# A nanobody interface, substitution by substitution

The target is 2-amino-4-hydroxy-6-hydroxymethyldihydropteridine pyrophosphokinase from Planctomycetaceae.

Target sequence: MLPPSKNRAFLSLGSNIEPDQNLRRAVELLQAYGDVVAVSSAWQSAPVGDTDQANFINAAVLLETPLSAEELKQTAMAQIETDLKRVRDPQNKNAARTIDLDLSLFNDDVLVLDGRTIPDEDILKRPFVAIPLAELEPGYLHPMEKVTLEEIAQRFTLSEWGMVRDVEITLE

Starting nanobody, numbered sequentially along the chain: QLQLVESGGGLVQAGGSLRLSCTASGSWKLMGWFRQGPGKEREFVAYIIAIGGSTYYADSVKGRFTISRDNAKNTLYLQMNSLKSEDTAVYYCAALALKNSADFVWGKGTRVTVSS

Here is the predicted structure of the unmutated complex.
């Protein structure tokens, strides 16, 4: 007997190569794997390490899906990064990306997947992860820290991180 | 509502082959196979995305199993070759409908038993 399952996957997205096109396309491709029920604003942030790179644009998506966290990573996330021809610079790990997808939260679970934790540790460390996620569900209670995403996001000073909302990018 | 009917399960010797079929009564955006072995959790086997036809396989079955479709019959096939005792399970056809796709629609399942 297989139980019905409806999972809530909180995905973090980033791009600094044609980010309007690539982020919008990633959101479209995610719809094959469930229901996209919320999408954050697009947020511009300064690139880490390489000052000649374009600013990153970050966003988040809430996907309702019957796929497990492992299935999402192996199928949807891997395929979308392949379809969008993810670009890496072997000389600089923070270099330009057509698309970067990470699974930041999955239901209210605490998981280890391919040596990485869910909840994503970057939620607590990086406002370009925390702030878009907080837009999706500000009252979401972090399963380990026991504070809401809104409370986590409020800990950051946007100007110190060079973060601004990009009003020219629409992610529908 | 979307309904799925599987067939093709049975008893087969290790090293043998079997083909499962699943016919859908309507349109889908993702369709594939899961399985549940004795005392185990459900696990992903393979699926196809309707748009573009991309296929995906669990690592445990890559190179041995092939998923394919016949659009005229709205039917999905799983060709299972080089079967192992670990492949013994109830195999479930599953699909995401075009609408309300946060949950799978499930078939009743078809039992595959691989004997040594």
């Amino acid at each position: 007997m297989l139980p019905p399952s409806k999972n809530r996957a909180f995905l973090s997205l980033g791009s600094n190569i044609e980010p309007d096109q690539n982020l919008r396309r990633a959101v479209e491709l995610l719809q094959a794997y469930g229901d996209v029920v919320a999408v954050s604003s697009a947020w511009q942030s300064a690139p880490v390490g390489d000052t000649d790179q374009a600013n990153f644009i970050n966003a988040a998506v809430l996907l309702e899906t019957p796929l497990s966290a492992e299935e999402l990573k192996q199928t949807a996330m891997a395929q979308i990064e392949t379809d969008l021809k993810r670009v890496r610079d072997p000389q600089n790990k923070n270099a330009a990306r057509t698309i970067d997808l990470d699974l930041s939260l999955f239901n209210d679970d605490v998981l280890v997947l391919d040596g990485r934790t869910i909840p994503d540790e970057d939620i607590l460390k990086r406002p370009f992860v925390a702030i878009p996620l907080a837009e999706l569900e500000p009252g979401y209670l972090h399963p380990m820290e026991k504070v809401t995403l809104e409370e986590i996001a409020q800990r950051f000073t946007l100007s110190e991180w060079g973060m601004v909302r990009d009003v020219e990018i629409t992610l529908e | 509502q979307l309904q799925l009917v599987e067939s093709g399960g049975g008893l087969v010797q290790a090293g043998g082959s079997l083909r499962l079929s699943c016919t859908a009564s309507g349109s889908w955006k993702l369709m594939g196979w899961f399985r549940q072995g004795p005392g185990k959790e459900r696990e992903f086997v393979a699926y196809i995305i309707a748009i573009g036809g991309s296929t995906y396989y669990a690592d445990s079955v890559k190179g041995r199993f092939t998923i394919s479709r016949d659009n005229a019959k709205n039917t999905l096939y799983l060709q299972m070759n080089s079967l192992k005792s670990e492949d013994t399970a109830v195999y479930y056809c599953a699909a995401l409908a075009l609408k309300n796709s946060a949950d799978f629609v499930w078939g009743k399942g078809t039992r595959v038993t691989v004997s040594s």

All structures and outcomes here are computed predictions, not laboratory measurements.

## Around target Tyr33 and Pro66

Problem: The binder's Ile49 touches target Tyr33, while its Leu98 has no steady partner. With Ile49Val and Leu98Ala, is binding tightened or loosened?

Solution: Tightened, the prediction says, and both substitutions are kept. Val49 still meets Tyr33, and Ala98 stays free. Binder Asp103 gains a hydrogen bond to the target's Lys6 backbone, while binder Tyr56 loses one to target Gln79. Neither substitution can be credited alone.

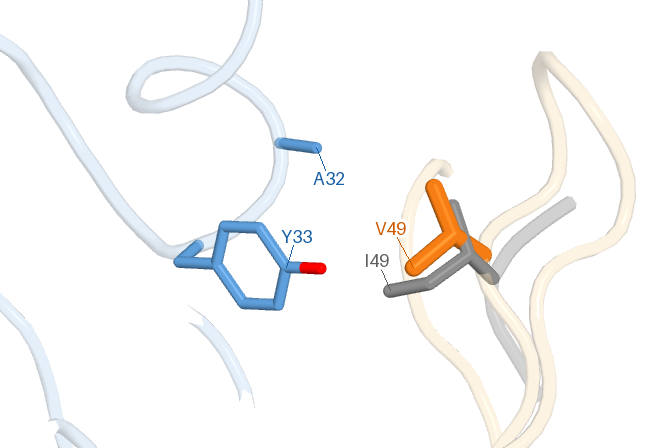
Ile49Val near target Ala32 and Tyr33, with the old side chain gray, the new one orange and target residues blue. The close-ups each come from a single predicted structure, whose polar contacts are dashed; some don't hold up in repeat predictions, and the text doesn't count them.

Problem: Binder Phe104 rests against target Pro66. In what direction, if any, would Phe104Met move binding from the best design so far?

Solution: Sharply downward, as modelled. The mutant cannot be placed reliably, so Phe104 stays. A flat aromatic ring probably suits the proline better than a flexible chain does.

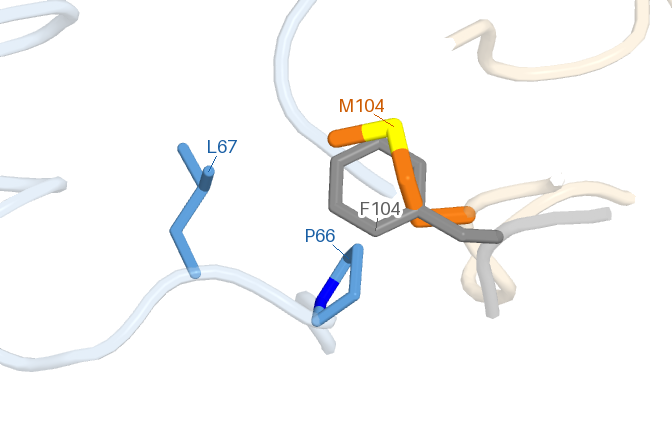
Phe104Met beside target Pro66 and Leu67.

Problem: Binder Val49 meets target Tyr33, and Phe104 meets target Pro66. Does Val49Ile with Phe104Trp strengthen binding?

Solution: No, predicted binding gets far weaker, with no convincing complex. The starting design accommodates Ile49, so suspicion falls on the bulky tryptophan, though it is not tested alone.

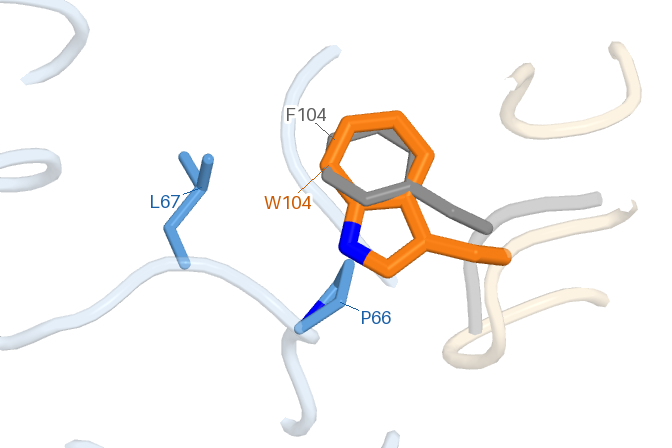
Phe104Trp beside target Pro66 and Leu67.

Problem: Binder Tyr56 hydrogen-bonds to the target's Tyr33 and lies against its Thr75 and Gln79. With Tyr56Pro, is binding tightened or loosened?

Solution: Loosened, by the look of the model. Pro56 reaches only Thr75, and binder Asp103 loses its bond to the target's Lys6 backbone. Proline is probably too short to cover this patch.

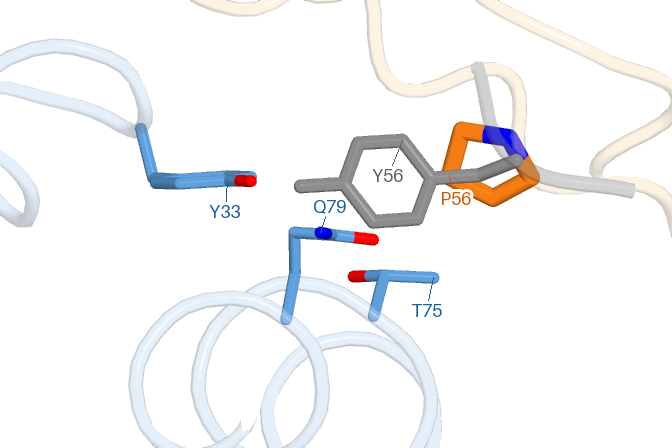
Tyr56Pro near target Tyr33, Thr75 and Gln79.

Problem: Binder Tyr56 covers that same patch, while Asp103 hydrogen-bonds to the target's Ser5 and Lys6 backbone. Which way, if any, would Tyr56Ile with Asp103Asn move binding?

Solution: Predicted binding stays about level, and the pair is not kept. Ile56 touches all three of the tyrosine's partners, Asn103 shifts to target Pro4, and binder Arg42 gains a salt bridge with target Glu71. The new contacts may offset the lost hydrogen bonds.

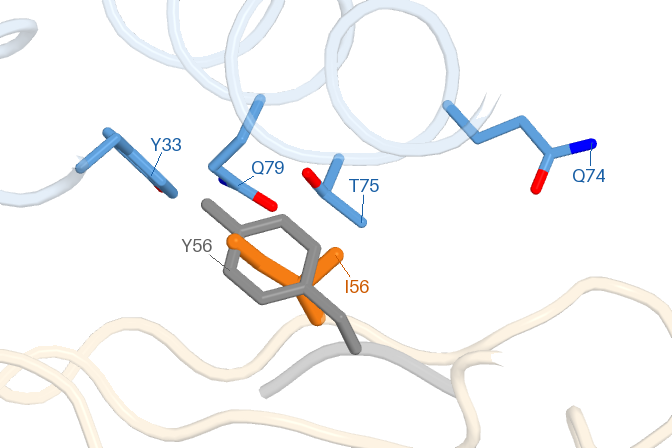
Tyr56Ile near target Tyr33, Gln74, Thr75 and Gln79.

## The CDR3 loop and the target's strands

Problem: Binder Ser101 only grazes target Gly34 and Asp35, and Asp103 bonds to target Ser5 and Lys6. Does Ser101Met with Asp103Ile strengthen binding?

Solution: No, it is computed to be far weaker, and no dependable arrangement emerges. Two greasy side chains may be ill suited to this polar surface, but their effects cannot be separated.

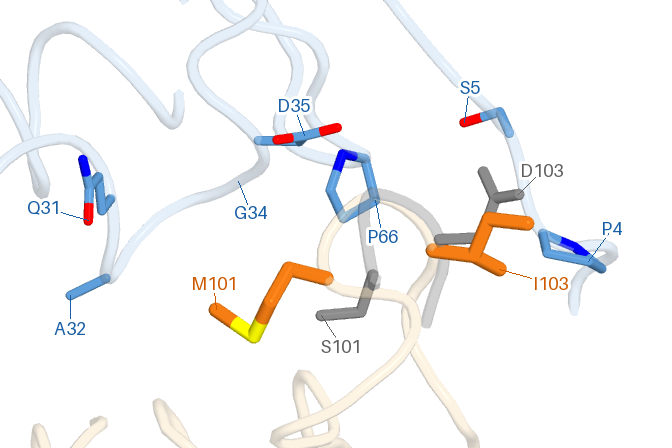
Ser101Met and Asp103Ile with target residues including Ser5, Gly34 and Asp35.

Problem: Binder Tyr47 touches target Leu67 and hydrogen-bonds to target Thr75, while Ala102 nestles against target Lys6 and Glu64. With Tyr47Trp and Ala102Asn, is binding tightened or loosened?

Solution: Greatly loosened in the prediction, which leaves the binder's placement uncertain. Both side chains grow and the tyrosine hydroxyl disappears, so crowding or a lost bond could be responsible.

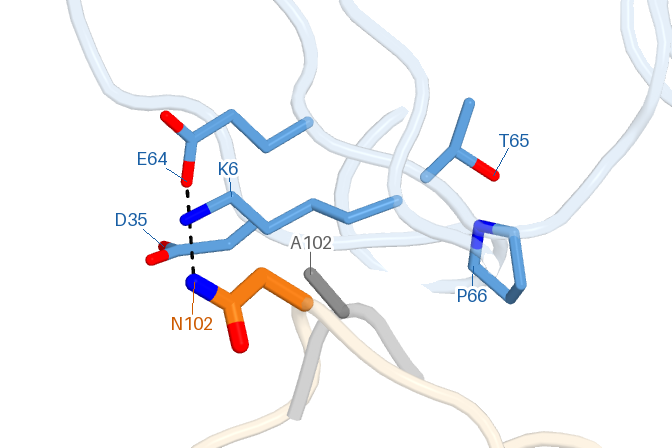
Ala102Asn near target Lys6, Asp35 and Glu64.

Problem: Binder Asn100 makes no lasting contact with the target. In what direction, if any, would Asn100Arg move binding?

Solution: Upward, as predicted, making this the best design so far. Arg100 forms a salt bridge with target Asp35 and a hydrogen bond to the target's Val36 backbone. Binder Ser101 also gains a backbone-to-backbone bond with Asp35. Arginine's length and positive charge probably let it engage an acid that asparagine leaves unused.

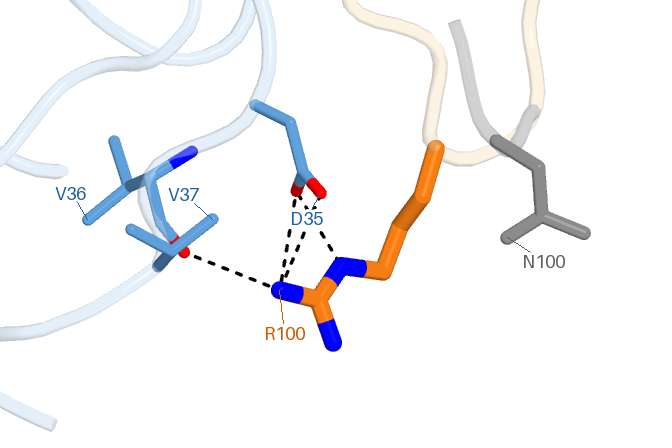
Asn100Arg beside target Asp35, Val36 and Val37.

Problem: Binder Leu96 touches both Tyr33 and Pro66 of the target. Does Leu96Thr strengthen binding?

Solution: No, expected binding is far weaker, with no trustworthy fit. Shorter and more polar, threonine probably cannot span the two rings.

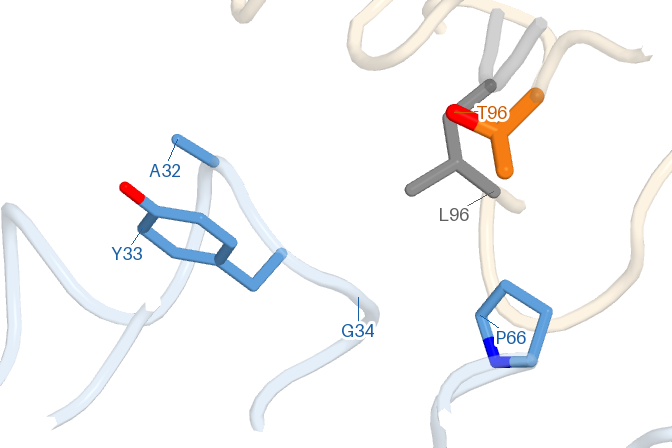
Leu96Thr near target Tyr33 and Pro66.

Problem: Binder Ser101 bonds to target Asp35 backbone to backbone. With Ser101Tyr, is binding tightened or loosened?

Solution: Much loosened, according to the model, which finds no reliable docking. Although the bond needs no side chain, a large ring may keep the loop from lying close enough to make it.

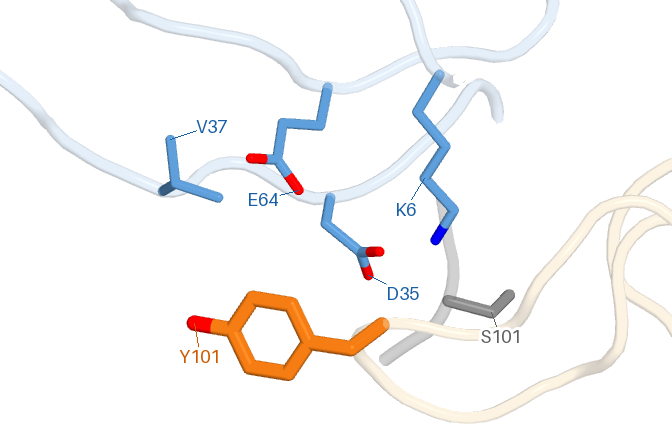
Ser101Tyr near target Lys6, Asp35, Val37 and Glu64.

Problem: Binder Ala102 sits against target Lys6 and Glu64. Which way, if any, would Ala102Pro move binding?

Solution: Steeply downward in the prediction, with no clear bound structure. Proline restricts the backbone and removes its amide hydrogen, either of which could upset the loop.

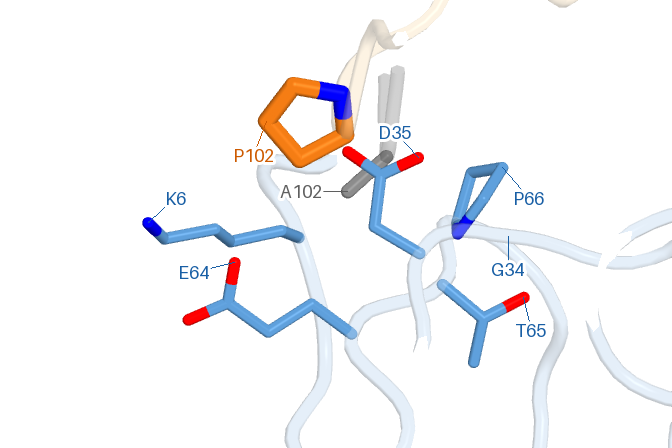
Ala102Pro near target Lys6, Asp35 and Glu64.

Problem: Binder Asp103 now simply leans on target Lys6. Does Asp103Glu strengthen binding?

Solution: Yes, predicted binding strengthens, and Glu103 is carried forward. It touches the same Lys6, so the contacts do not explain the gain.

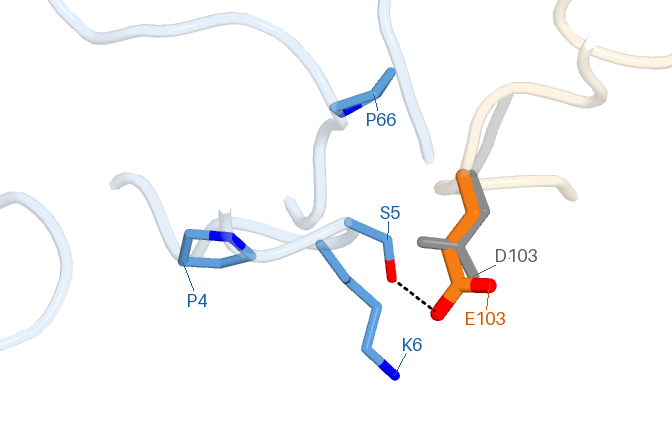
Asp103Glu near target Pro4, Ser5, Lys6 and Pro66.

## The loop's nonpolar and charged contacts

Problem: Binder Leu96 still bridges target Tyr33 and Pro66. With Leu96Val, is binding tightened or loosened?

Solution: Loosened, going by the prediction. Val96 retains only Pro66. Binder Lys29 gains contact with target Gly34, but Phe44 leaves target Glu71 and Arg100 loses its salt bridge. Valine and threonine both fall short here, suggesting that reach matters as well as nonpolar character.

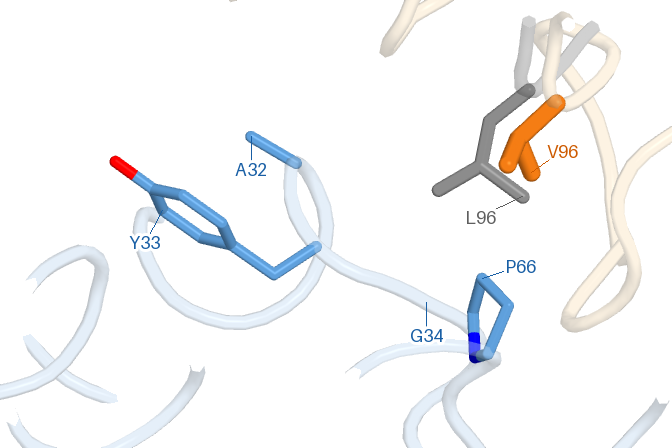
Leu96Val near target Tyr33, Gly34 and Pro66.

Problem: Binder Ala102 remains against target Lys6 and Glu64. In what direction, if any, would Ala102His move binding?

Solution: Far downward, as computed, and no credible complex forms. The space that holds a methyl group probably cannot take a ring.

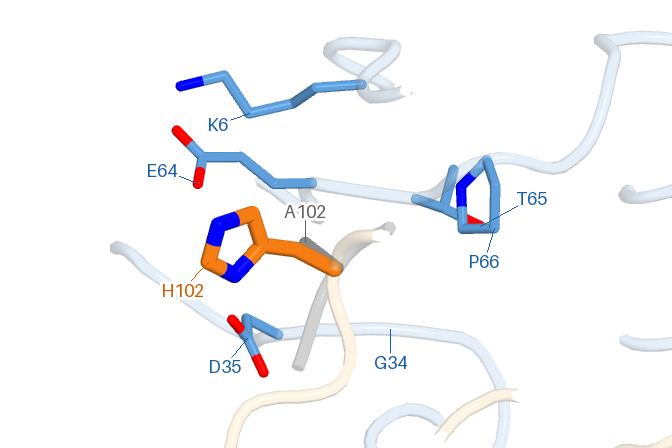
Ala102His near target Lys6, Asp35 and Glu64.

Problem: Binder Arg100 pairs its charge with target Asp35. Does Arg100Gly strengthen binding?

Solution: No, modelled binding gets weaker. Gly100 has no stable partner, and binder Tyr56 loses its bonds to target Tyr33 and Gln79. New contacts appear from binder Leu30, Ser54 and Tyr56 to target Leu67, Gln79 and Gln74, respectively, but apparently cannot replace the salt bridge and lost bonds.

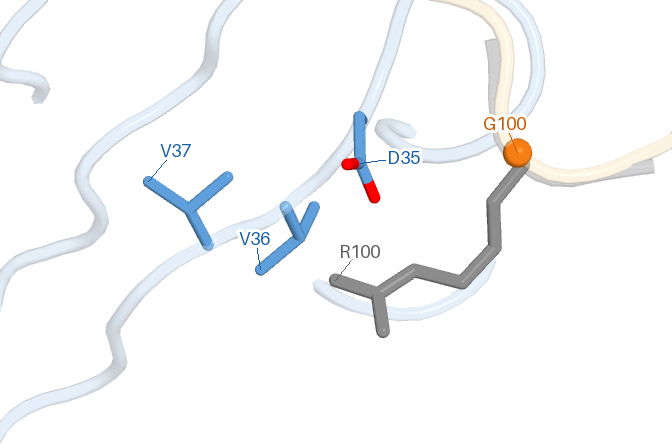
Arg100Gly beside target Asp35, Val36 and Val37.

Problem: Binder Arg100 holds target Asp35, and Ala102 meets target Lys6 and Glu64. With Arg100Trp and Ala102Trp, is binding tightened or loosened?

Solution: Severely loosened in the model, with no settled position for the binder. Lost charge at 100 and added bulk at 102 may both contribute.

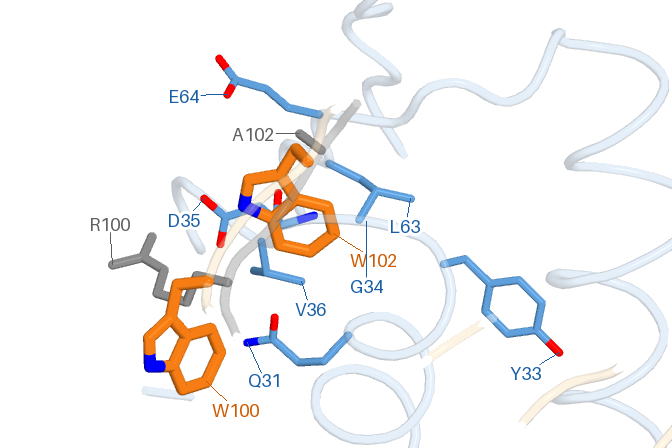
Arg100Trp and Ala102Trp laid onto the earlier design's pose, near target Tyr33, Asp35 and Glu64.

Problem: From those same contacts with target Asp35, Lys6 and Glu64, which way, if any, would Arg100Asn with Ala102Gly move binding?

Solution: A long way downward, the prediction suggests. Asn100 only brushes Asp35, Gly102 trades alanine's contacts for a backbone hydrogen bond to Asp35, and binder Tyr56 loses its bond to target Tyr33. The missing salt bridge and a more flexible loop could each play a part.

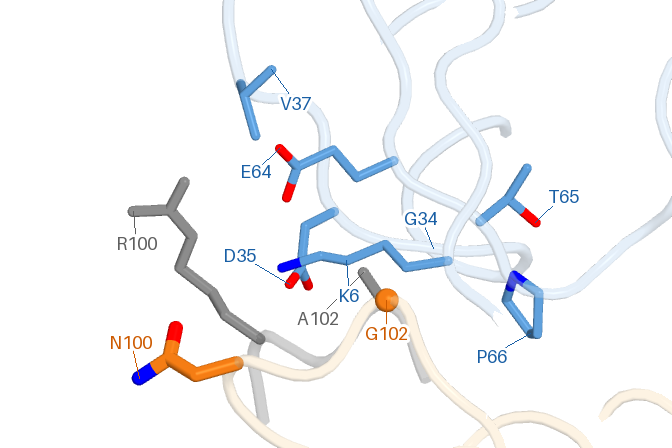
Arg100Asn and Ala102Gly near target Lys6, Asp35 and Glu64.

## The whole interface

The best design overall carries Ile49Val, Leu98Ala, Asn100Arg and Asp103Glu. It is predicted to bind far better than the start, with moderate confidence in the modelled interface.

Final sequence: QLQLVESGGGLVQAGGSLRLSCTASGSWKLMGWFRQGPGKEREFVAYIVAIGGSTYYADSVKGRFTISRDNAKNTLYLQMNSLKSEDTAVYYCAALAAKRSAEFVWGKGTRVTVSS

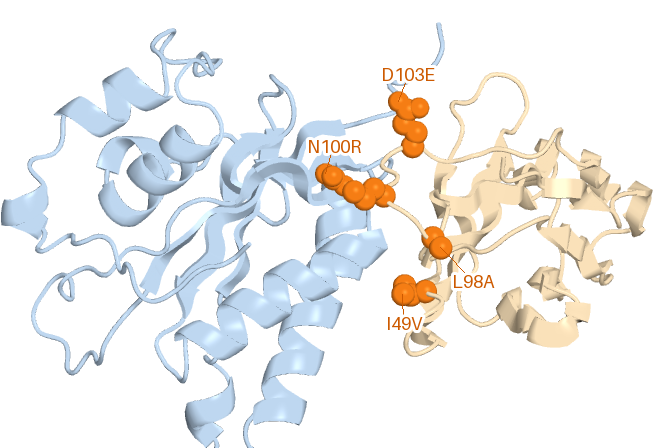
The final complex, with the target pale blue, the binder pale orange and side chains that differ from the start as orange spheres.

The predictions favor a binder that covers target Tyr33 and Pro66 with well-sized nonpolar groups: leucine at 96, phenylalanine at 104 and valine at 49, the last improving the design only as tested alongside Ala98. Binder Tyr47 and Tyr56 add broad contact and hydrogen bonds along the target helix bearing Thr75 and Gln79, though isoleucine at 56 is tolerated alongside Asn103. The unvaried Lys29 and Leu30 hold the target around Gln31 to Gly34.

Along the loop, the predictions favor a long, positive arginine at 100 for target Asp35, small serine and alanine at 101 and 102, and glutamate at 103 beside target Lys6. They disfavor bulk at 101 or 102, proline at 56 or 102, shorter side chains at 96 or 100, and the replacements tried for Phe104.